# Mutational analysis of a minibinder against an archaeal dTTP/UTP pyrophosphatase

Target, an archaeal dTTP/UTP pyrophosphatase or a domain of it: MGFRIVLASDSPRRKELLARIVPIFVTVPAKADEVMDSESDPKDIAMTNALRKARSVFRDHPGAIIIGADTIVVLDNTILGKPGDTEEAVSMLEALSGRTHRVITGVAVVNTENGTELTEFETTHVTFRELSGDAIRHYAEGGTCLDKAGAYGIQDVGDDFVAMVDGDYENVVGLPLNLVDILLKKMISDSRT

Starting minibinder, 63 residues: MVTKKEYFLIQLEEFAKEVEKYKKEGYSLDEALDEIEKEFERLGGETEEIYKHLYELERIFNQ

This is the structural model for those sequences.
């Protein structure tokens, strides 16, 4: 059953992105705690969290294909989560300043009719400019960074913060559309065979 | 663009199967669409997207 597509996400950005390729879908909140186990490979964390989000609404959506996603920011081998407050946001942005970090999104696609689950990940490398303390604090105090991994939204900061994006840009916004398309088509094709 | 049209056709085909199910149960087109709308709303969806494609659903129903 391919027409009932469910996005298990609270992210307005993911809703807007998915709508570029899927004309008809529902969006529901995912009820899954994010796991930030520093001992696990970041891509496995992202894929596991994406799968947990999709599974969290499984029972409520018979005959559906459910999409879950989870985006993390990794500097070297450290995962940068959502900052708890403005001062933590400043610290994260200072750490990212002048360096290249990875944005990793895990994507899960679950078919509730037969229980099939697909997971994959997408990585984009983002290089920040050397940032002044004033620029960092001004952005962090603007109040839009606290719900974002790594304390920033690429659409918020643009070229003022970002020198280069190497990879899928929509992945950094919140949903790698090419990967989602591959997984959805694979799930739909398998269910129709 | 091309990708969105591909998904539209897949989704329209599945809606048409559901409309045909209601037609076999004796529903009018309006009654079938009402039931589909109720189900979509129960799942938390926006029904406006269904109605953007109403002309195509009506054509399929009347085949």
């Amino acid at each position: 059953m391919g027409f009932r597509i469910v996005l298990a996400s609270d992210s307005p950005r993911r809703k807007e992105l998915l709508a570029r390729i899927v004309p008809i879908f529902v969006t529901v909140p995912a009820k899954a705690d994010e796991v930030m186990d520093s001992e696990s490979d970041p891509k496995d964390i992202a894929m596991t969290n994406a799968l947990r989000k999709a599974r969290s609404v499984f029972r409520d959506h018979p005959g559906a294909i459910i999409i879950g996603a989870d985006t993390i920011v990794v500097l070297d081998n450290t995962i940068l989560g959502k900052p708890g407050d403005t001062e933590e946001a400043v610290s994260m942005l200072e750490a990212l300043s002048g360096r290249t970090h990875r944005v990793i999104t895990g994507v899960a696609v679950v078919n509730t009719e037969n229980g099939t689950e697909l997971t994959e990940f997408e990585t984009t490398h983002v290089t920040f400019r050397e940032l002044s303390g004033d620029a960092i604090r001004h952005y962090a105090e603007g109040g839009t960074c606290l719900d974002k991994a790594g304390a920033y939204g690429i659409q918020d900061v643009g070229d003022d913060f970002v020198a280069m994006v190497d990879g899928d840009y929509e992945n950094v916004v919140g949903l790698p559309l090419n990967l989602v398309d591959i997984l959805l088509k694979k799930m739909i094709s398998d269910s129709r065979t | 663009m091309v990708t969105k049209k591909e998904y539209f056709l897949i989704q329209l085909e599945e809606f048409a199967k559901e409309v045909e199910k209601y037609k076999k149960e004796g529903y009018s087109l309006d009654e079938a669409l009402d039931e589909i709308e109720k189900e979509f709303e129960r799942l938390g969806g926006e029904t406006e997207e269904i109605y953007k494609h109403l002309y195509e659903l009506e054509r399929i129903f009347n085949q």

The site centred on a hydrophobic stretch of the target, I21 to V26, together with its F3, L184 and I188. Charged target residues included R4, D181, K185 and R192. The binder's first helix supplied most of the contacts, with additions from the second and third.

All structures and outcomes described here were model predictions, not experimental results. Each mutant was made from and compared with the parent sequence, the best design at that point. Residues are the binder's unless assigned to the target.

(1) The E6→R, E18→F, F40→R mutant ranked worse and was dropped. In the parent sequence, E6 and E18 of helix 1 formed salt bridges with target K185 and R4, while F40 of helix 2 lay against target I24 and V26. The mutant could not be placed reliably. Removing both acids and putting a charge beside hydrophobic residues were plausible, inseparable causes.

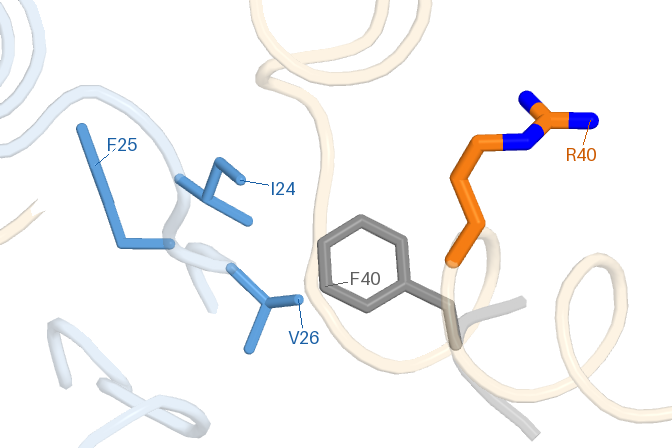
F40→R near target I24, F25 and V26, with the mutant overlaid on the parent pose (old side chain gray, new orange, target residues blue). Throughout, dashed lines are the polar contacts of just the one model drawn; the discussion ignores those that don't recur across predictions.

(2) Combining E13→W, E14→M and G45→Y gave a predicted loss. On helix 1, E13 had paired with target R192 and E14 had rested against target G2 and F3; loop residue G45 had only grazed target V26. No dependable pose emerged, so the lost charge pair and added bulk remained tentative explanations.

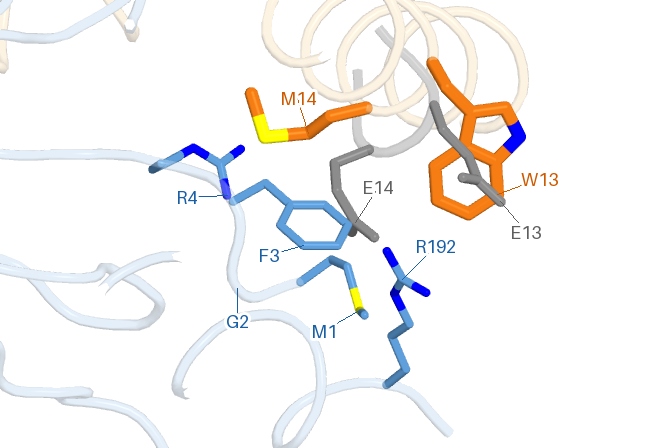
E14→M and E13→W with target M1, G2, F3, R4 and R192.

(3) L43→A ranked better and entered the parent sequence. This helix 2 leucine had leaned on target R4 and H61, whereas alanine only brushed target V26, V28 and H61. Elsewhere, I50 gained contact with target F3, and H53 lost contact with target I24. A smaller side chain at this polar edge may have let the helices settle more favorably.

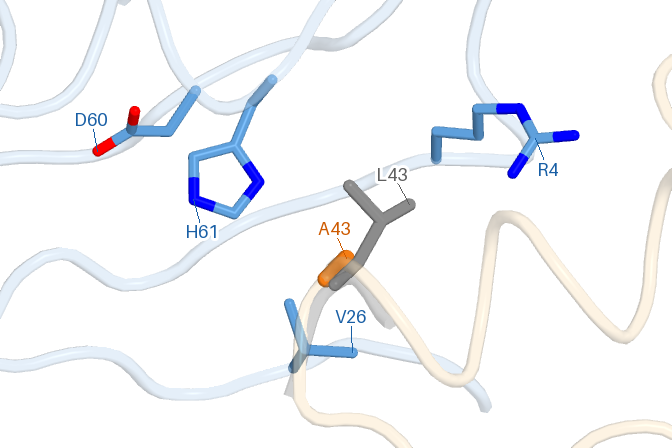
L43→A with target R4, V26, D60 and H61.

(4) T3→I with E49→Q was inferior by the score and was set aside. On helix 1, I3 met target P23, where threonine had only skimmed target I21. On helix 3, Q49 formed a hydrogen bond to the backbone of target F25. K4 exchanged its contacts with target A19 and P23 for others with target I21 and D181, and Q11 lost its bond to the target F3 backbone. This rearrangement may have outweighed the new contacts.

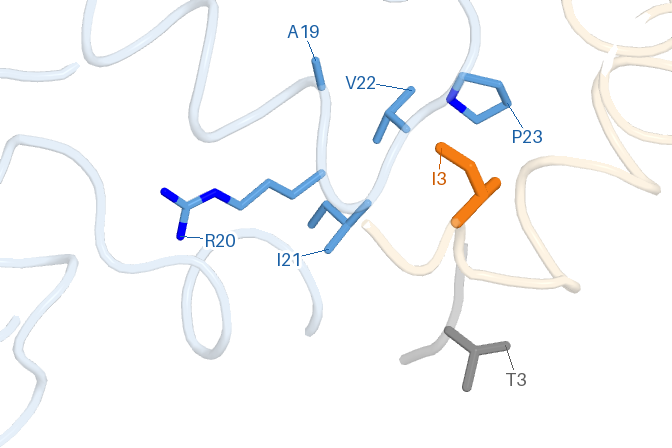
T3→I beside target A19 to P23, with the earlier binder overlaid on the new pose.

(5) I10→V was expected to reduce affinity greatly. I10, on helix 1, had made hydrophobic contact with target I188, and the mutant had no reliable binding geometry. Valine is only one methylene smaller, which suggested that the position needed isoleucine's reach.

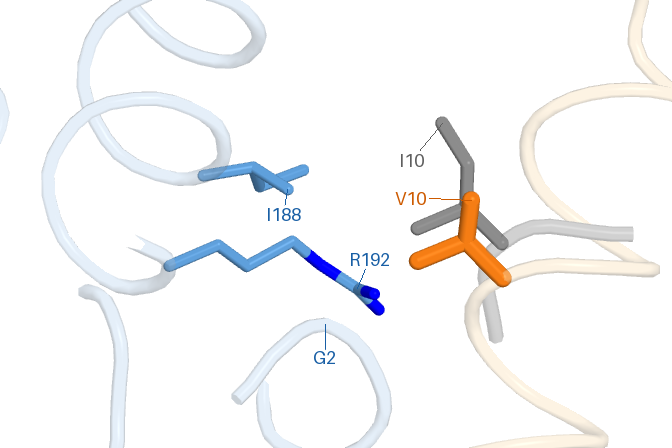
I10→V with target G2, I188 and R192.

(6) The V2→Y, Y7→V mutant ranked far worse. V2 had made no stable contact, but Y7 of helix 1 had nestled against target V22, L184 and K185 while hydrogen bonding to target D181. The mutant's pose was uncertain. Valine offers neither a ring nor a hydroxyl, making position 7 the likelier cause, although it was not tested alone.

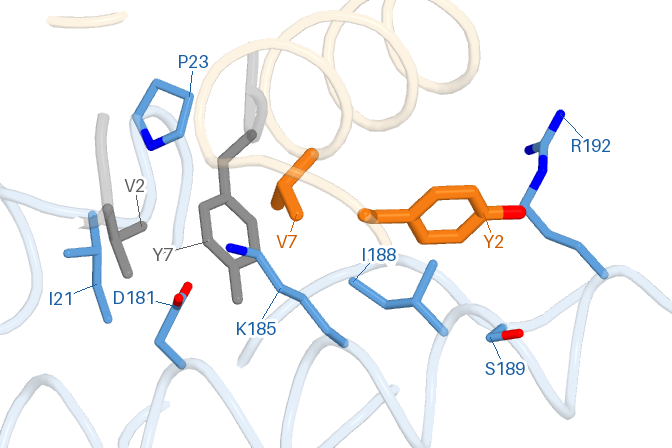
Y7→V and V2→Y with target residues including I21, P23, D181, K185 and I188.

(7) With Q11→L, E14→D and F15→L, all on helix 1, the binder was predicted to bind worse. L11 preserved packing against target F3 and I24 but lost glutamine's hydrogen bonds to the backbone of target G2, F3 and I24. D14 formed a salt bridge with target R4, whereas E14 had paired with target R192. L15 touched target F3, as phenylalanine had. The missing backbone bonds offered one possible explanation.

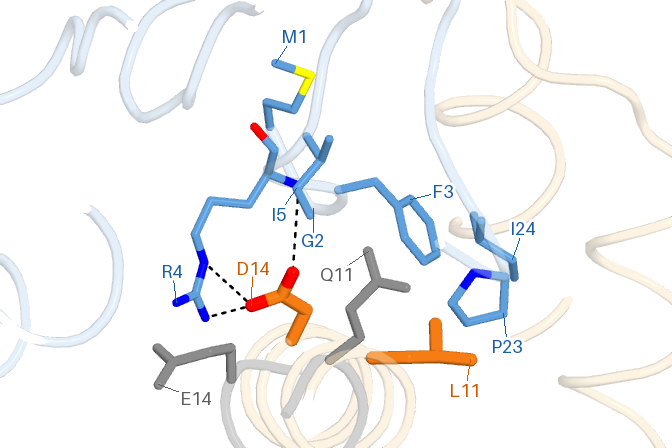
Q11→L and E14→D with target M1 to I5, P23 and I24.

(8) E49→Q alone produced a predicted gain and was retained. Glutamate had made only glancing contact with target P23 and I24. Glutamine packed against target I24 and hydrogen bonded to the target F25 backbone, and its neutral amide probably suited this nonpolar loop better than a charge. The result also implicated T3→I in the predicted loss of mutant 4, which differed only there.

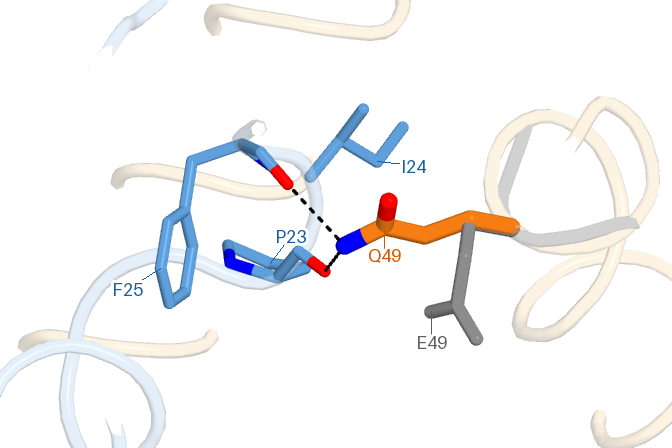
E49→Q with target P23, I24 and F25.

(9) The F15→L, I50→L pair was superior by the score, and both mutations were carried forward. Position 15 still touched target F3, while position 50, on helix 3, now reached target I24 as well as F3. F8 gained contact with target P23, and E46 formed a salt bridge with target K15, although I10 and I36 lost contact with target I188 and F3, respectively. Leucine's shape may have fitted the hydrophobic patch better, but neither mutation could be credited separately.

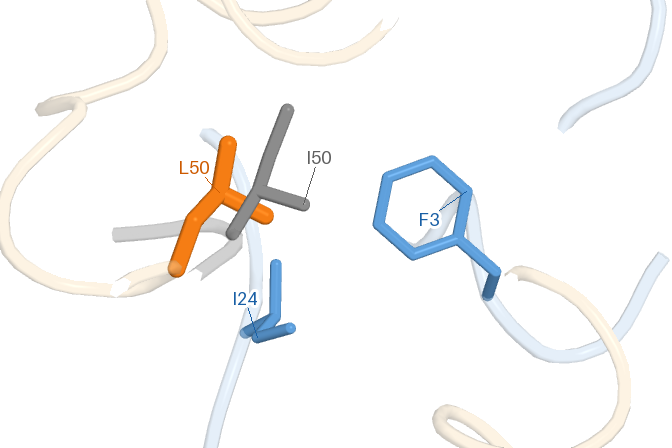
I50→L with target F3 and I24.

(10) Q11→L by itself caused a large predicted loss. Glutamine had both packed against target F3 and I24 and hydrogen bonded to their backbone. The mutant could not be positioned with confidence. As in mutant 7, a purely hydrophobic side chain seemed unable to replace an amide that satisfied backbone polar groups.

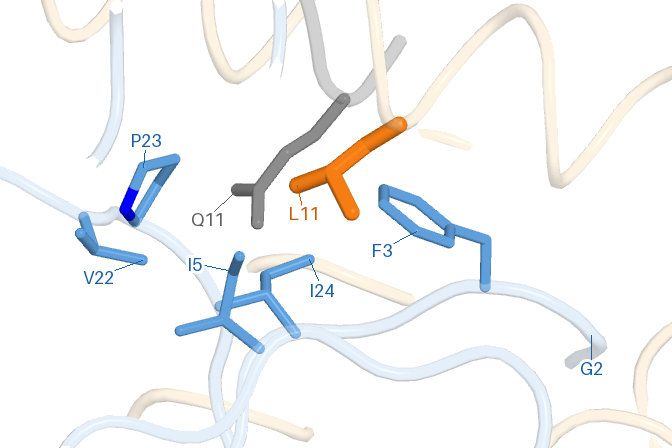
Q11→L with target G2, F3, I5 and V22 to I24.

(11) Y7→W together with G44→W ranked far worse. Y7 had retained its packing and its bonds to target D181, while loop residue G44 lay at the fringe of target V26. No trustworthy pose was obtained. Tryptophan is larger than tyrosine and lacks its hydroxyl, but replacing glycine could also have strained the loop.

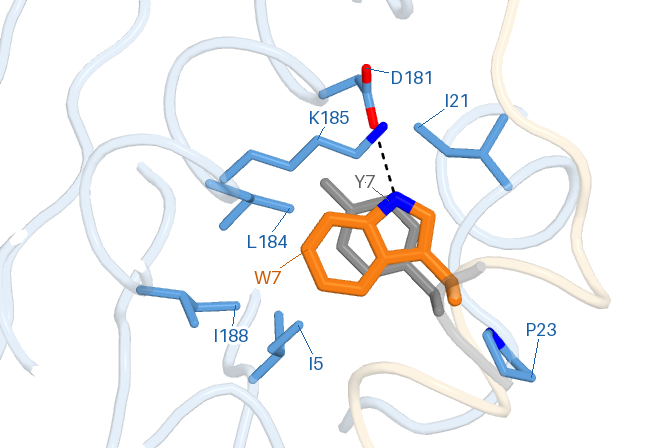
Y7→W with target residues including I21, D181, L184, K185 and I188.

(12) E58→K left the ranking essentially unchanged and was not adopted. Neither side chain at this helix 3 position engaged the target consistently, which probably explained the tolerance of charge reversal. Elsewhere, contact with target I21 passed from T3 to V2, and both V2 and Y7 gained packing against target D181.

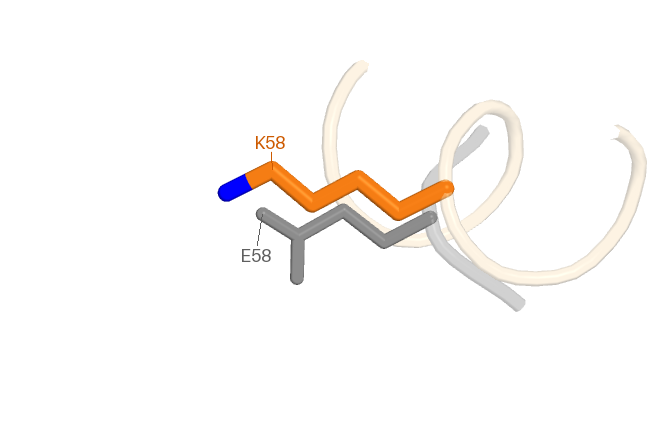
E58→K, with no target residue near enough to be drawn.

(13) The T3→I, K5→E, E39→D mutant was predicted to bind much worse. I3 kept threonine's contact with target I21 and added target D181, while position 5 stayed off the interface. On helix 2, the shorter D39 lost glutamate's salt bridge with target R4. These contacts did not readily explain so large an effect, although T3→I had already proved unfavorable in mutant 4.

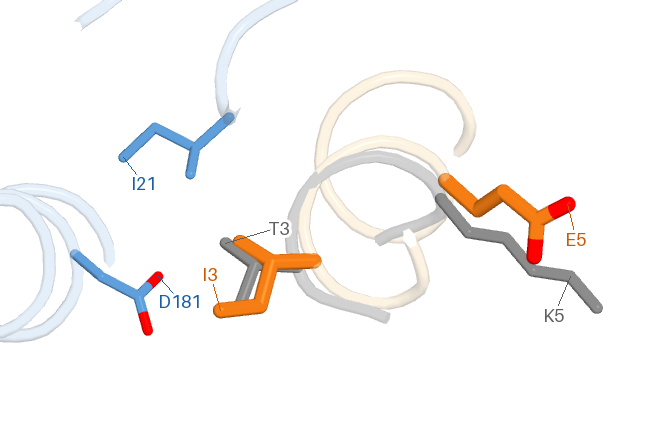
T3→I and K5→E with target I21 and D181.

(14) V2→S, L29→I and E39→D were together expected to enhance affinity, and all were kept. Positions 2 and 29 had no persistent target contact before or after. D39 again gave up the salt bridge with target R4, and Y7 gained packing against target D181, but both changes had also occurred in mutant 13. The contacts therefore left the gain unexplained, while suggesting that this salt bridge was dispensable.

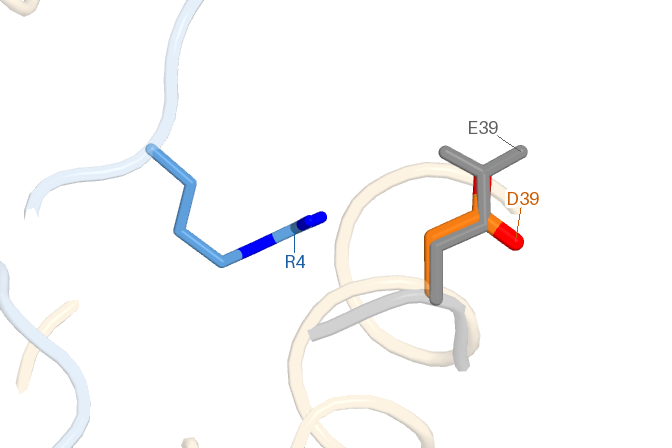
E39→D with target R4.

(15) L50→Y was markedly inferior by the score. Leucine had rested against target I24, whereas tyrosine made no lasting target contact. Its larger, more polar side chain probably did not fit the space that leucine had filled.

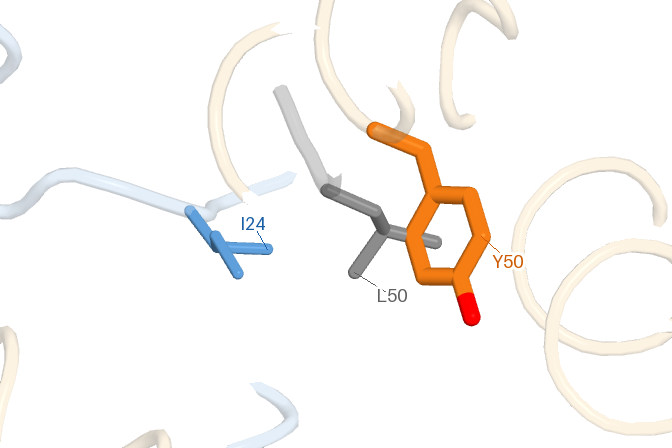
L50→Y with target I24.

Mutant 14 was the best design overall, ranking far better than the start and having a confidently predicted interface. It carried V2→S, F15→L, L29→I, E39→D, L43→A, E49→Q and I50→L.

Final sequence: MSTKKEYFLIQLEELAKEVEKYKKEGYSIDEALDEIEKDFERAGGETEQLYKHLYELERIFNQ

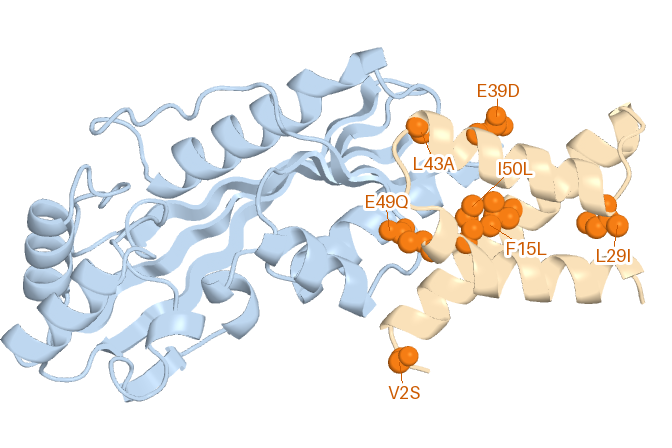
The whole final complex, with the target pale blue, the binder pale orange and side chains that differ from the start as orange spheres.

The predictions favored a binder that covered the target's hydrophobic patch while hydrogen bonding to its exposed backbone. On helix 1, this meant tyrosine at 7 to pack and bond with target D181, isoleucine at 10 to reach target I188, and glutamine at 11 for the target I24 backbone. The other helices were best served by a small residue at 43, a neutral amide at 49 for the target F25 backbone and, less certainly, phenylalanine at 40 and leucine at 50 against target I24. Acids at 6, 13, 14 and 46 complemented target K185, R192 and K15, though none was tested alone. The predictions argued against isoleucine at 3, shortening I10, removing the Q11 amide and tyrosine at 50, and, from combined mutations only, against replacing Y7.